User: The target is a VOC domain-containing protein, and the starting design is a 93-residue minibinder.

Target: MSVTLEQIAVDCSDVLALATFWANVLETEVEAGSNEYAATVQRTAGGPAMMFLKVPEQPSGTKNRLHFDLASTDWAAEVDRLVSLGAKRHGEFTEYGVHWVTLTDPEGNVFDLAEAH

Starting design: SELRRRFRRFLERLARFIRAHPRELFPDLSEAEIEEHIRQIEALAEKVEQGRRPSAEDYRKLLRIFGAAAPHPEMDEFKKELAEFIREMRRER

The two are predicted to dock like this:
């Protein structure tokens, strides 16, 4: 039996706001019963669930050691949509036949959105 | 371990609290639905007693139980405690 990636946990300051952002990005739902201390975003067919946990420490201000790589066949429209949801745009790149934008979520976590074909 | 024993007791306290206040906490649920919530909590307490770690699904089930409950100050304390247990269990080796 192989290992599966069931859930990614994210420590954060504003649980419901960050969970709502990622639920909207991934077009899924914040799980019922989520609260200001802990929230879960339902998995989609394309990935694990996410859990958001309130922690007292502030973000370090340093770059994430891990970040998500998202992809879309409707890339330009999805970049605009993610910005409208509260992502911040930090640069656009093309390397090795891959075209993507780097973004941060509302708590400064870095992620990429690549153009898929 | 001490963390596992504390979490089991937390689950037992939650189950007892629901049994003491079923209609106050769940005015829109049937008796069968309330009993299923209690059974899920008790099953998790047994899993923890056996030395098994809670899964992501186990935590989601607890959150759904909290979401079904009518507002209650003691339920707010249970929500806070659960989040603290989730954090502590991630740190345990």
């Amino acid at each position: 039996m192989s290992v599966t990636l069931e859930q990614i946990a994210v420590d954060c300051s504003d649980v419901l706001a960050l969970a709502t952002f990622w639920a909207n990005v991934l077009e899924t739902e914040v799980e019922a019963g989520s609260n200001e201390y802990a929230a879960t975003v339902q998995r989609t067919a394309g990935g694990p669930a996410m859990m958001f946990l309130k922690v007292p420490e502030q973000p370090s201000g340093t770059k994430n050691r891990l970040h998500f790589d998202l992809a879309s066949t409707d890339w330009a429209a999805e970049v605009d949509r993610l910005v409208s949801l509260g992502a911040k745009r930090h640069g656009e790149f093309t390397e090795y036949g891959v075209h993507w934008v780097t973004l941060t979520d509302p708590e400064g976590n870095v992620f990429d959105l690549a153009e898929a074909h | 371990s001490e963390l596992r024993r504390r979490f089991r007791r937390f689950l037992e306290r939650l189950a007892r609290f629901i049994r003491a206040h079923p209609r106050e906490l769940f005015p829109d649920l049937s008796e069968a639905e309330i009993e299923e919530h209690i059974r899920q909590i008790e099953a998790l307490a047994e899993k923890v007693e056996q030395g098994r770690r809670p899964s992501a699904e186990d935590y989601r089930k607890l959150l759904r139980i909290f979401g079904a409950a009518a507002p209650h100050p003691e339920m707010d304390e249970f929500k806070k405690e659960l989040a603290e247990f989730i954090r502590e269990m991630r740190r345990e080796r």

How does the binder sit?

Expert: Helices 3 and 4 lie against the target's strands and nearby loops. From helix 3, Ala56 touches target Gln7, Arg60 hydrogen-bonds to Gln7 and rests on Thr40, and Arg64 forms a salt bridge with target Glu31. From helix 4, Lys79 meets target Asn35, while Lys80 and Ala83 lean on target Tyr37. Further along, Ile86 covers target Met51 and Leu53, Arg87 reaches target Val55 and the Lys54 backbone, and Arg90 touches target Ala9.

All structures and changes in binding here are computed, not measured. Each variant is built on the best design so far, called the reference, and compared with it.

User: What do P73A, A83G and R87Y do?

Expert: They are predicted to be harmless but bring no gain, so the reference stays. Binder position 73 makes no lasting contact either way, and Gly83 only grazes target Tyr37. Tyr87 keeps target Val55 and trades the hydrogen bond to the Lys54 backbone for one to target Glu57, perhaps an even exchange.

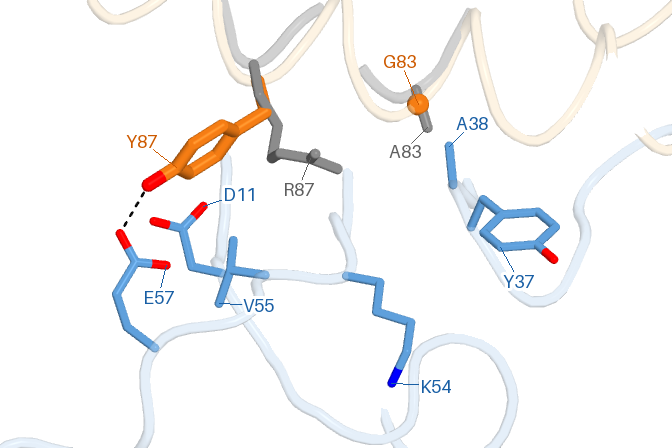
R87Y and A83G near target Tyr37, Val55 and Glu57, with old side chains gray, new ones orange and target residues blue. These views use one predicted model apiece and draw its polar contacts as dashes; the text goes by what most predictions agree on, which may be fewer bonds.

User: And R60K, R87K and R90Q?

Expert: Predicted binding is weaker, and the binder cannot be placed reliably. The arginines reached target Gln7, Lys54 and Ala9, and shorter side chains without their broad guanidinium groups may not reproduce those contacts.

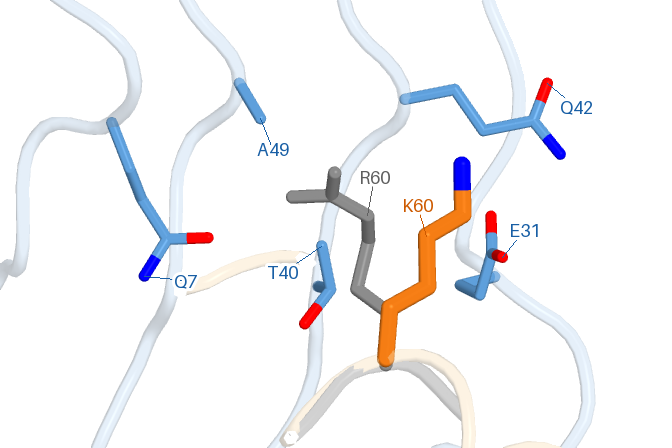
R60K, overlaid on the reference pose, near target Gln7 and Thr40.

User: What about L63S, F66H and I86A?

Expert: The predicted effect is negative, with no dependable pose. Binder Leu63 and Phe66 only brushed the target around Asn35, but Ile86 covered target Met51 and Leu53. Stripping hydrophobic surface from this face is a plausible cause.

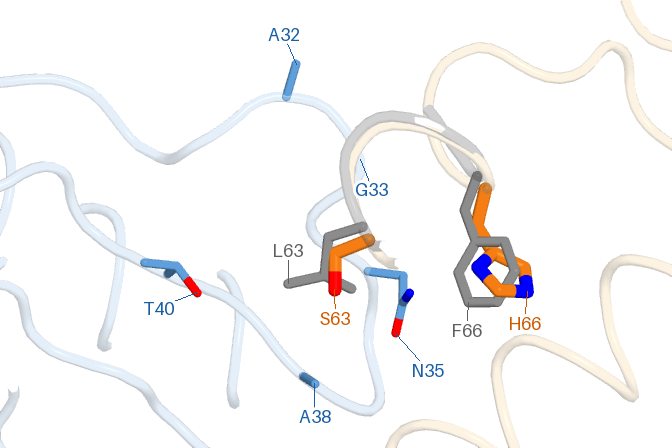
L63S and F66H, overlaid on the reference pose, near target Asn35 and Ala38.

User: How do F66E, K79A and R87N fare?

Expert: They give a predicted loss. The new arrangement is uncertain, but Ala79 and Asn87 may be too short to replace lysine against target Asn35 and arginine against target Lys54 and Val55.

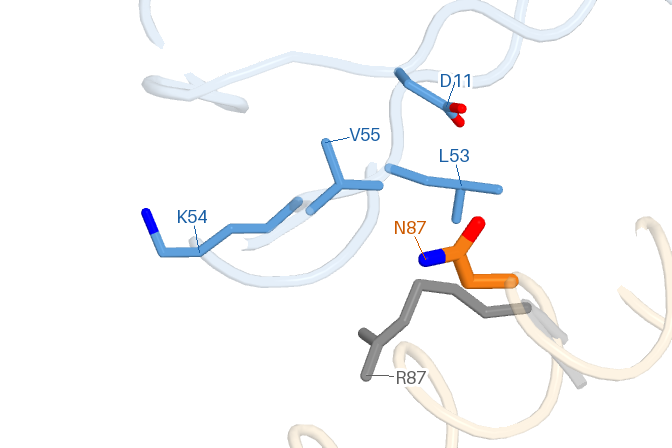
R87N beside target Leu53, Lys54 and Val55.

User: What happens with D76M, K80W and R90I?

Expert: The variant is inferior by the score and has no well-defined placement. Binder Asp76 and Lys80 lay by target Tyr37, and Arg90 by target Ala9. Turning these charged residues hydrophobic does not pay off, though no single substitution can be blamed.

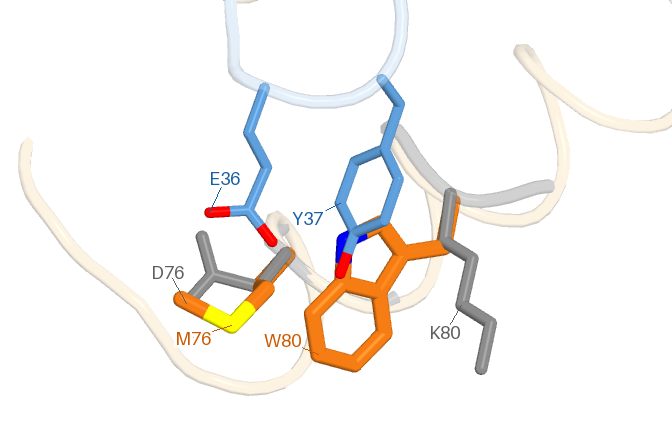
K80W and D76M, overlaid on the reference pose, near target Glu36 and Tyr37.

User: And L63H, A83I and I86V?

Expert: They are predicted to be harmful, and the pose is unresolved. Isoleucine may crowd target Tyr37 where the small Ala83 fitted, while Val86 offers less surface to target Met51 and Leu53.

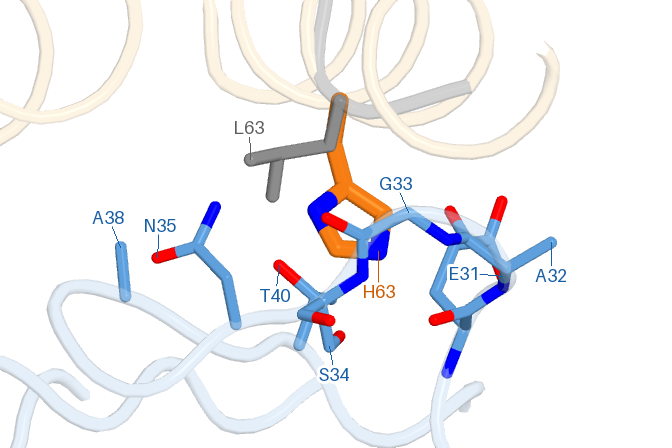
L63H, overlaid on the reference pose, near target Gly33, Asn35 and Ala38.

User: What do A56N, D76E and E84K do?

Expert: They bring a predicted gain, and this variant becomes the reference. Asn56 keeps alanine's contact with target Gln7 and adds a hydrogen bond, as two amides readily can. That seems the likeliest benefit, since Glu76 sits near the like charge of target Glu36 and Lys84 has no stable contact, but the substitutions are not separated.

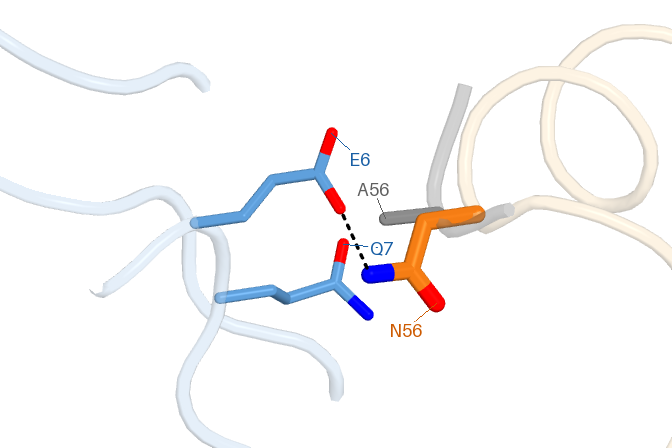
A56N beside target Glu6 and Gln7.

User: How about R64Q, K79N and R87Y?

Expert: Predicted binding is weaker. Gln64 gives up the salt bridge to target Glu31, Asn79 only skims the loop where lysine rested on target Asn35 and Tyr37, and Tyr87 touches target Lys54 without arginine's hold on Leu53 and Val55. The binder shifts, bringing Arg90 to target Asp11 and Leu53 but separating Asn56 from target Gln7 and Lys80 from target Tyr37.

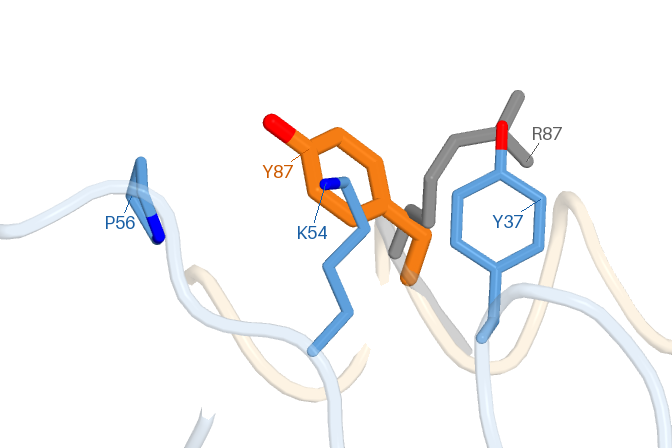
R87Y near target Tyr37, Lys54 and Pro56, with the old binder overlaid on the new pose.

User: And E57L, R64Q and R87Y?

Expert: The predicted gain is large, making this the new reference. Leu57 rests on target Gln7, where glutamate had no lasting contact, and Gln64 replaces the salt bridge to target Glu31 with a hydrogen bond. The broad Tyr87 ring lies against target Tyr37, Lys54, Val55 and Pro56.

The binder shifts here too. Its Arg60 gains target Met51, Ile86 meets target Ala38, and Arg90 forms a salt bridge with target Asp11, while its Asn56 and Lys79 disengage. The previous variant shares R64Q and R87Y, so the difference lies in adding Leu57, keeping Lys79, or both.

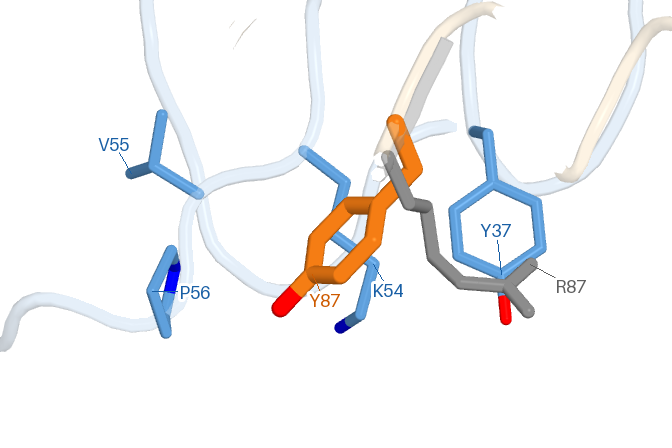
R87Y among target Tyr37, Lys54, Val55 and Pro56, with the old binder overlaid on the new pose.

User: What comes of Y59M, L63V and Q64R?

Expert: A large predicted loss, without a trustworthy pose. Valine may fall short of target Ala38, which Leu63 reached, and arginine may fit less well than Gln64 beside target Glu31 now that the binder has moved. Binder Tyr59 only grazed target Met51.

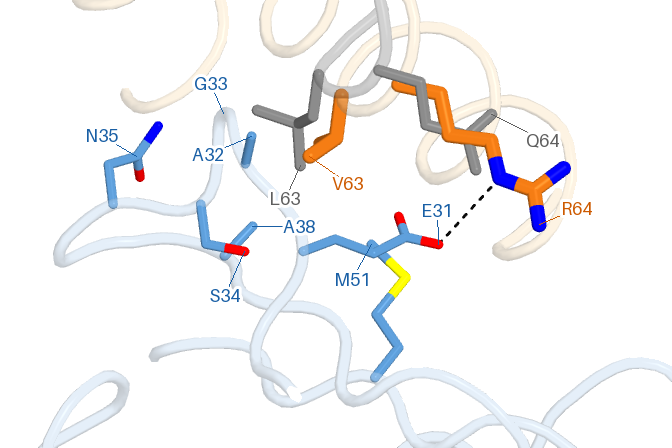
L63V and Q64R near target Glu31 and Ala38.

User: What about K84F, Y87I and R90V?

Expert: Predicted binding is much weaker. Ile87 keeps target Tyr37 but loses Lys54, Val55 and Pro56, and Val90 cannot form the salt bridge to target Asp11. Phe84 finds no steady partner, and a new contact between Leu57 and target Glu6 apparently cannot compensate.

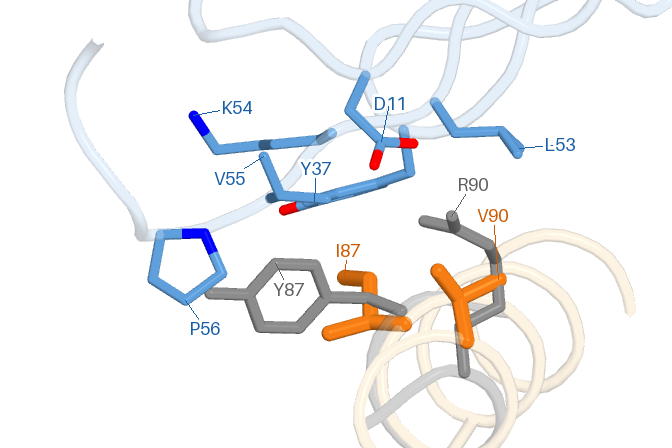
Y87I and R90V near target Asp11, Tyr37 and Val55.

User: And Y59V, A83Y and I86Y?

Expert: The predicted effect is strongly negative, and the placement is unreliable. Binder Ala83 sat against target Asn35 and Tyr37, and Ile86 against target Ala38. There is probably too little room there for tyrosine rings.

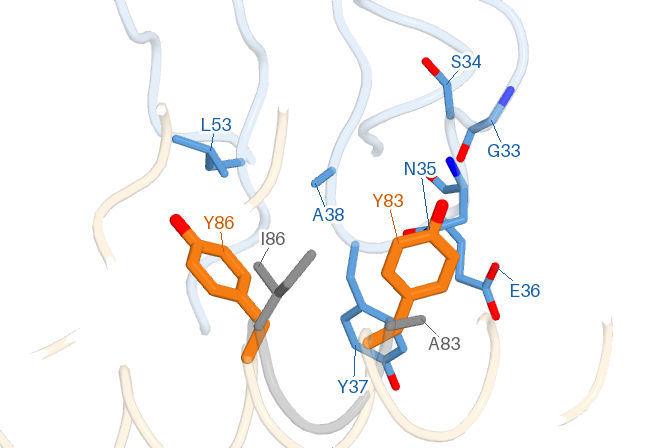
A83Y and I86Y, overlaid on the reference pose, near target Asn35, Tyr37 and Ala38.

User: How do L63I, Q64R and A83M fare?

Expert: This variant is far inferior by the score, although Arg64 regains its salt bridge with target Glu31. Ile63 touches target Gly33 instead of Ala38. Met83 stays on target Asn35 and Tyr37, but Ile86 loses target Ala38, and Tyr87 loses target Tyr37 and Lys54. The longer methionine may prop helix 4 away from the surface.

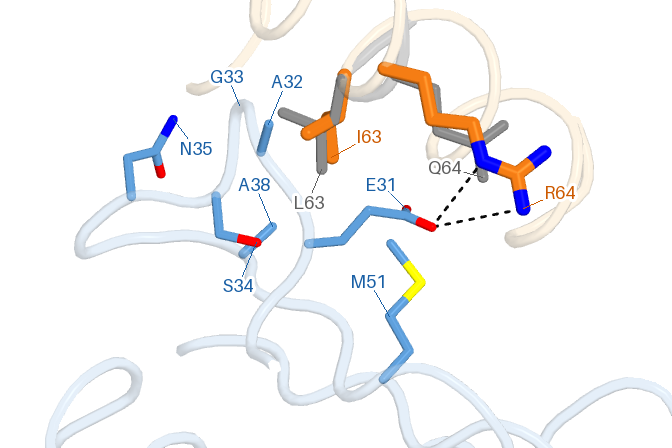
L63I and Q64R near target Glu31, Gly33 and Ala38.

User: What do L57I, R60V and G67Y do?

Expert: They are predicted to be very harmful, leaving no clear pose. Arg60 hydrogen-bonded to target Gln7, paired with Glu31 and lay across Thr40 and Met51, roles that short, nonpolar valine is unlikely to fill. Tyr67 also adds bulk where glycine skimmed target Ala32 and Gly33.

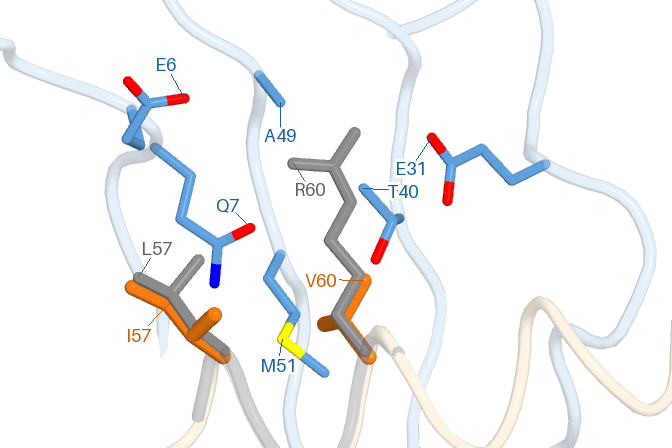
R60V and L57I, overlaid on the reference pose, near target Gln7, Glu31 and Met51.

User: And R60V, L63A and I86L?

Expert: Predicted binding is far weaker, with the new contacts uncertain. Arg60 is removed again, and both binder residues resting on target Ala38 change shape. The repetition casts suspicion on R60V without isolating it.

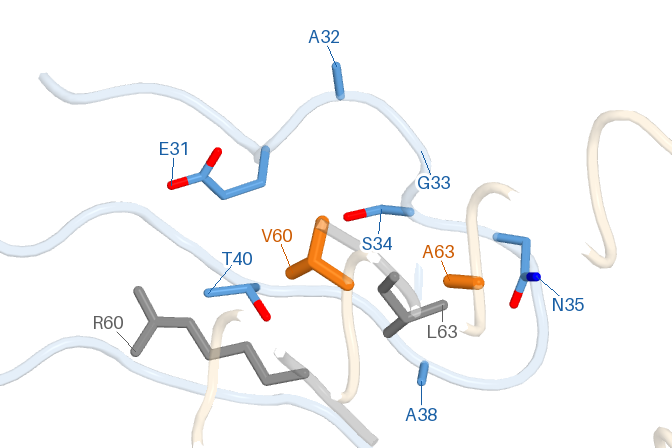
R60V and L63A near target Glu31, Ala38 and Thr40.

User: What about Q64E, Y87R and R90E?

Expert: They produce a large predicted loss and no settled pose. Repulsion is a reasonable inference, since glutamates replace the binder's partners for target Glu31 and Asp11, both acidic. The ring that spanned target Tyr37 and Pro56 is also gone.

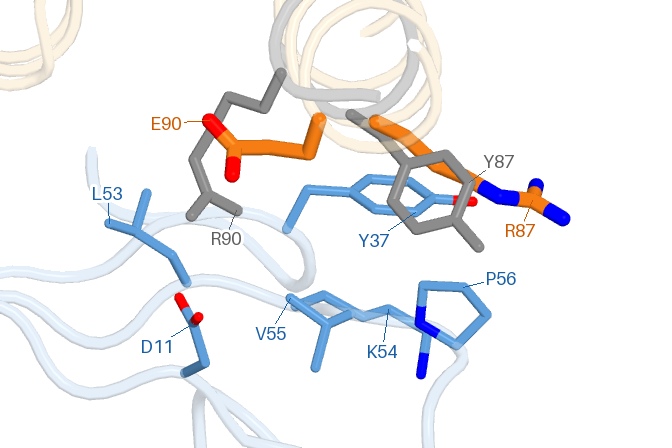
Y87R and R90E, overlaid on the reference pose, near target Asp11, Tyr37 and Pro56.

User: What happens with F17R, K79N and A83G?

Expert: Predicted binding is much stronger, and the variant becomes the reference. Where Lys79 had no stable contact, Asn79 hydrogen-bonds to the backbone of target Gly33 and makes a backbone hydrogen bond with Asn35. Gly83 touches target Asn35 and Tyr37 more lightly than alanine did, and Lys84 settles on that tyrosine. Arg17, in helix 1, has no steady target contact.

Removing alanine's methyl group may let helix 4 approach the loop closely enough for asparagine to bond. K79N appeared earlier in a predicted loss and A83G in a neutral variant, so their value probably depends on context.

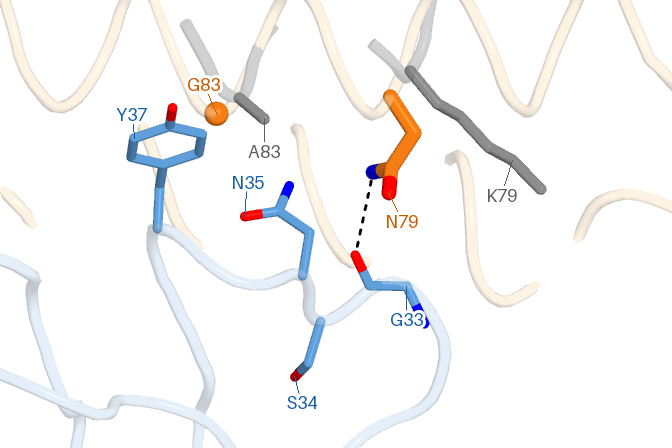
A83G and K79N beside target Gly33, Asn35 and Tyr37.

User: And Q64H, F66I and R90Y?

Expert: The predicted effect is negative. His64 loses the hydrogen bond to target Glu31, and Tyr90 rests on target Val55, giving up Leu53 and the Asp11 salt bridge. Ile66 makes no lasting contact, and Leu63 leaves target Ala38. An added hydrogen bond from Asn79 to target Asn35 does not appear to cover the cost.

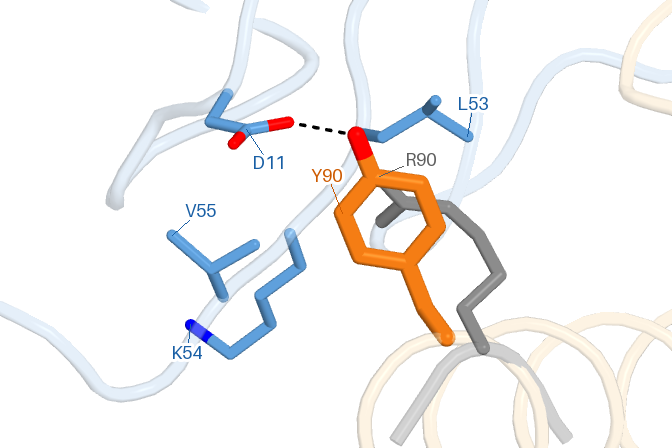
R90Y near target Asp11, Leu53 and Val55.

User: Which design is best overall?

Expert: The one carrying F17R, A56N, E57L, R64Q, D76E, K79N, A83G, E84K and R87Y. Its predicted binding is far stronger than the starting design's, and its interface is modelled with confidence.

Final design: SELRRRFRRFLERLARRIRAHPRELFPDLSEAEIEEHIRQIEALAEKVEQGRRPSNLDYRKLLQIFGAAAPHPEMEEFNKELGKFIYEMRRER

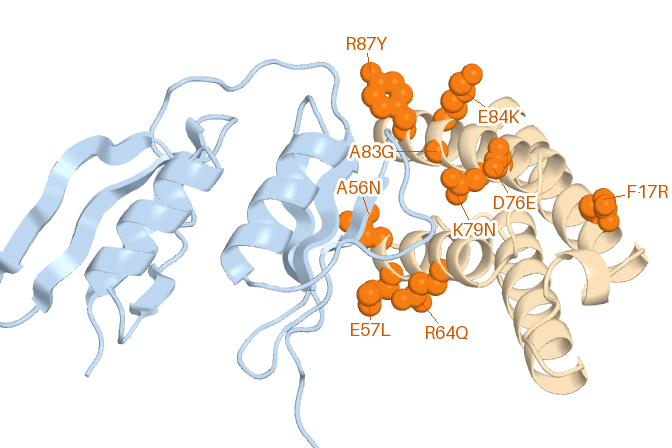
The final complex, with the target pale blue, the binder pale orange and side chains that differ from the start as orange spheres.

User: What does this target want from a binder?

Expert: On helix 3, the predictions favor leucine at 57 against target Gln7, arginine at 60 spanning target Gln7, Glu31, Thr40 and Met51, leucine at 63 on target Gly33 and Ala38, and glutamine at 64 bonding to target Glu31.

On helix 4, they favor asparagine at 79 together with glycine at 83, beside the target's Gly33 to Asn35 loop. Lysine at 84 lies on target Tyr37, isoleucine at 86 covers target Ala38, an aromatic tyrosine at 87 bridges target Tyr37 and Lys54 to Pro56, and arginine at 90 pairs with target Asp11.

They disfavor bulk at binder position 83, shorter side chains at 60, 63 or 86, acids facing target Glu31 or Asp11, and loss of the positive charge at 90. Because the substitutions come in groups, each preference is an inference from combinations.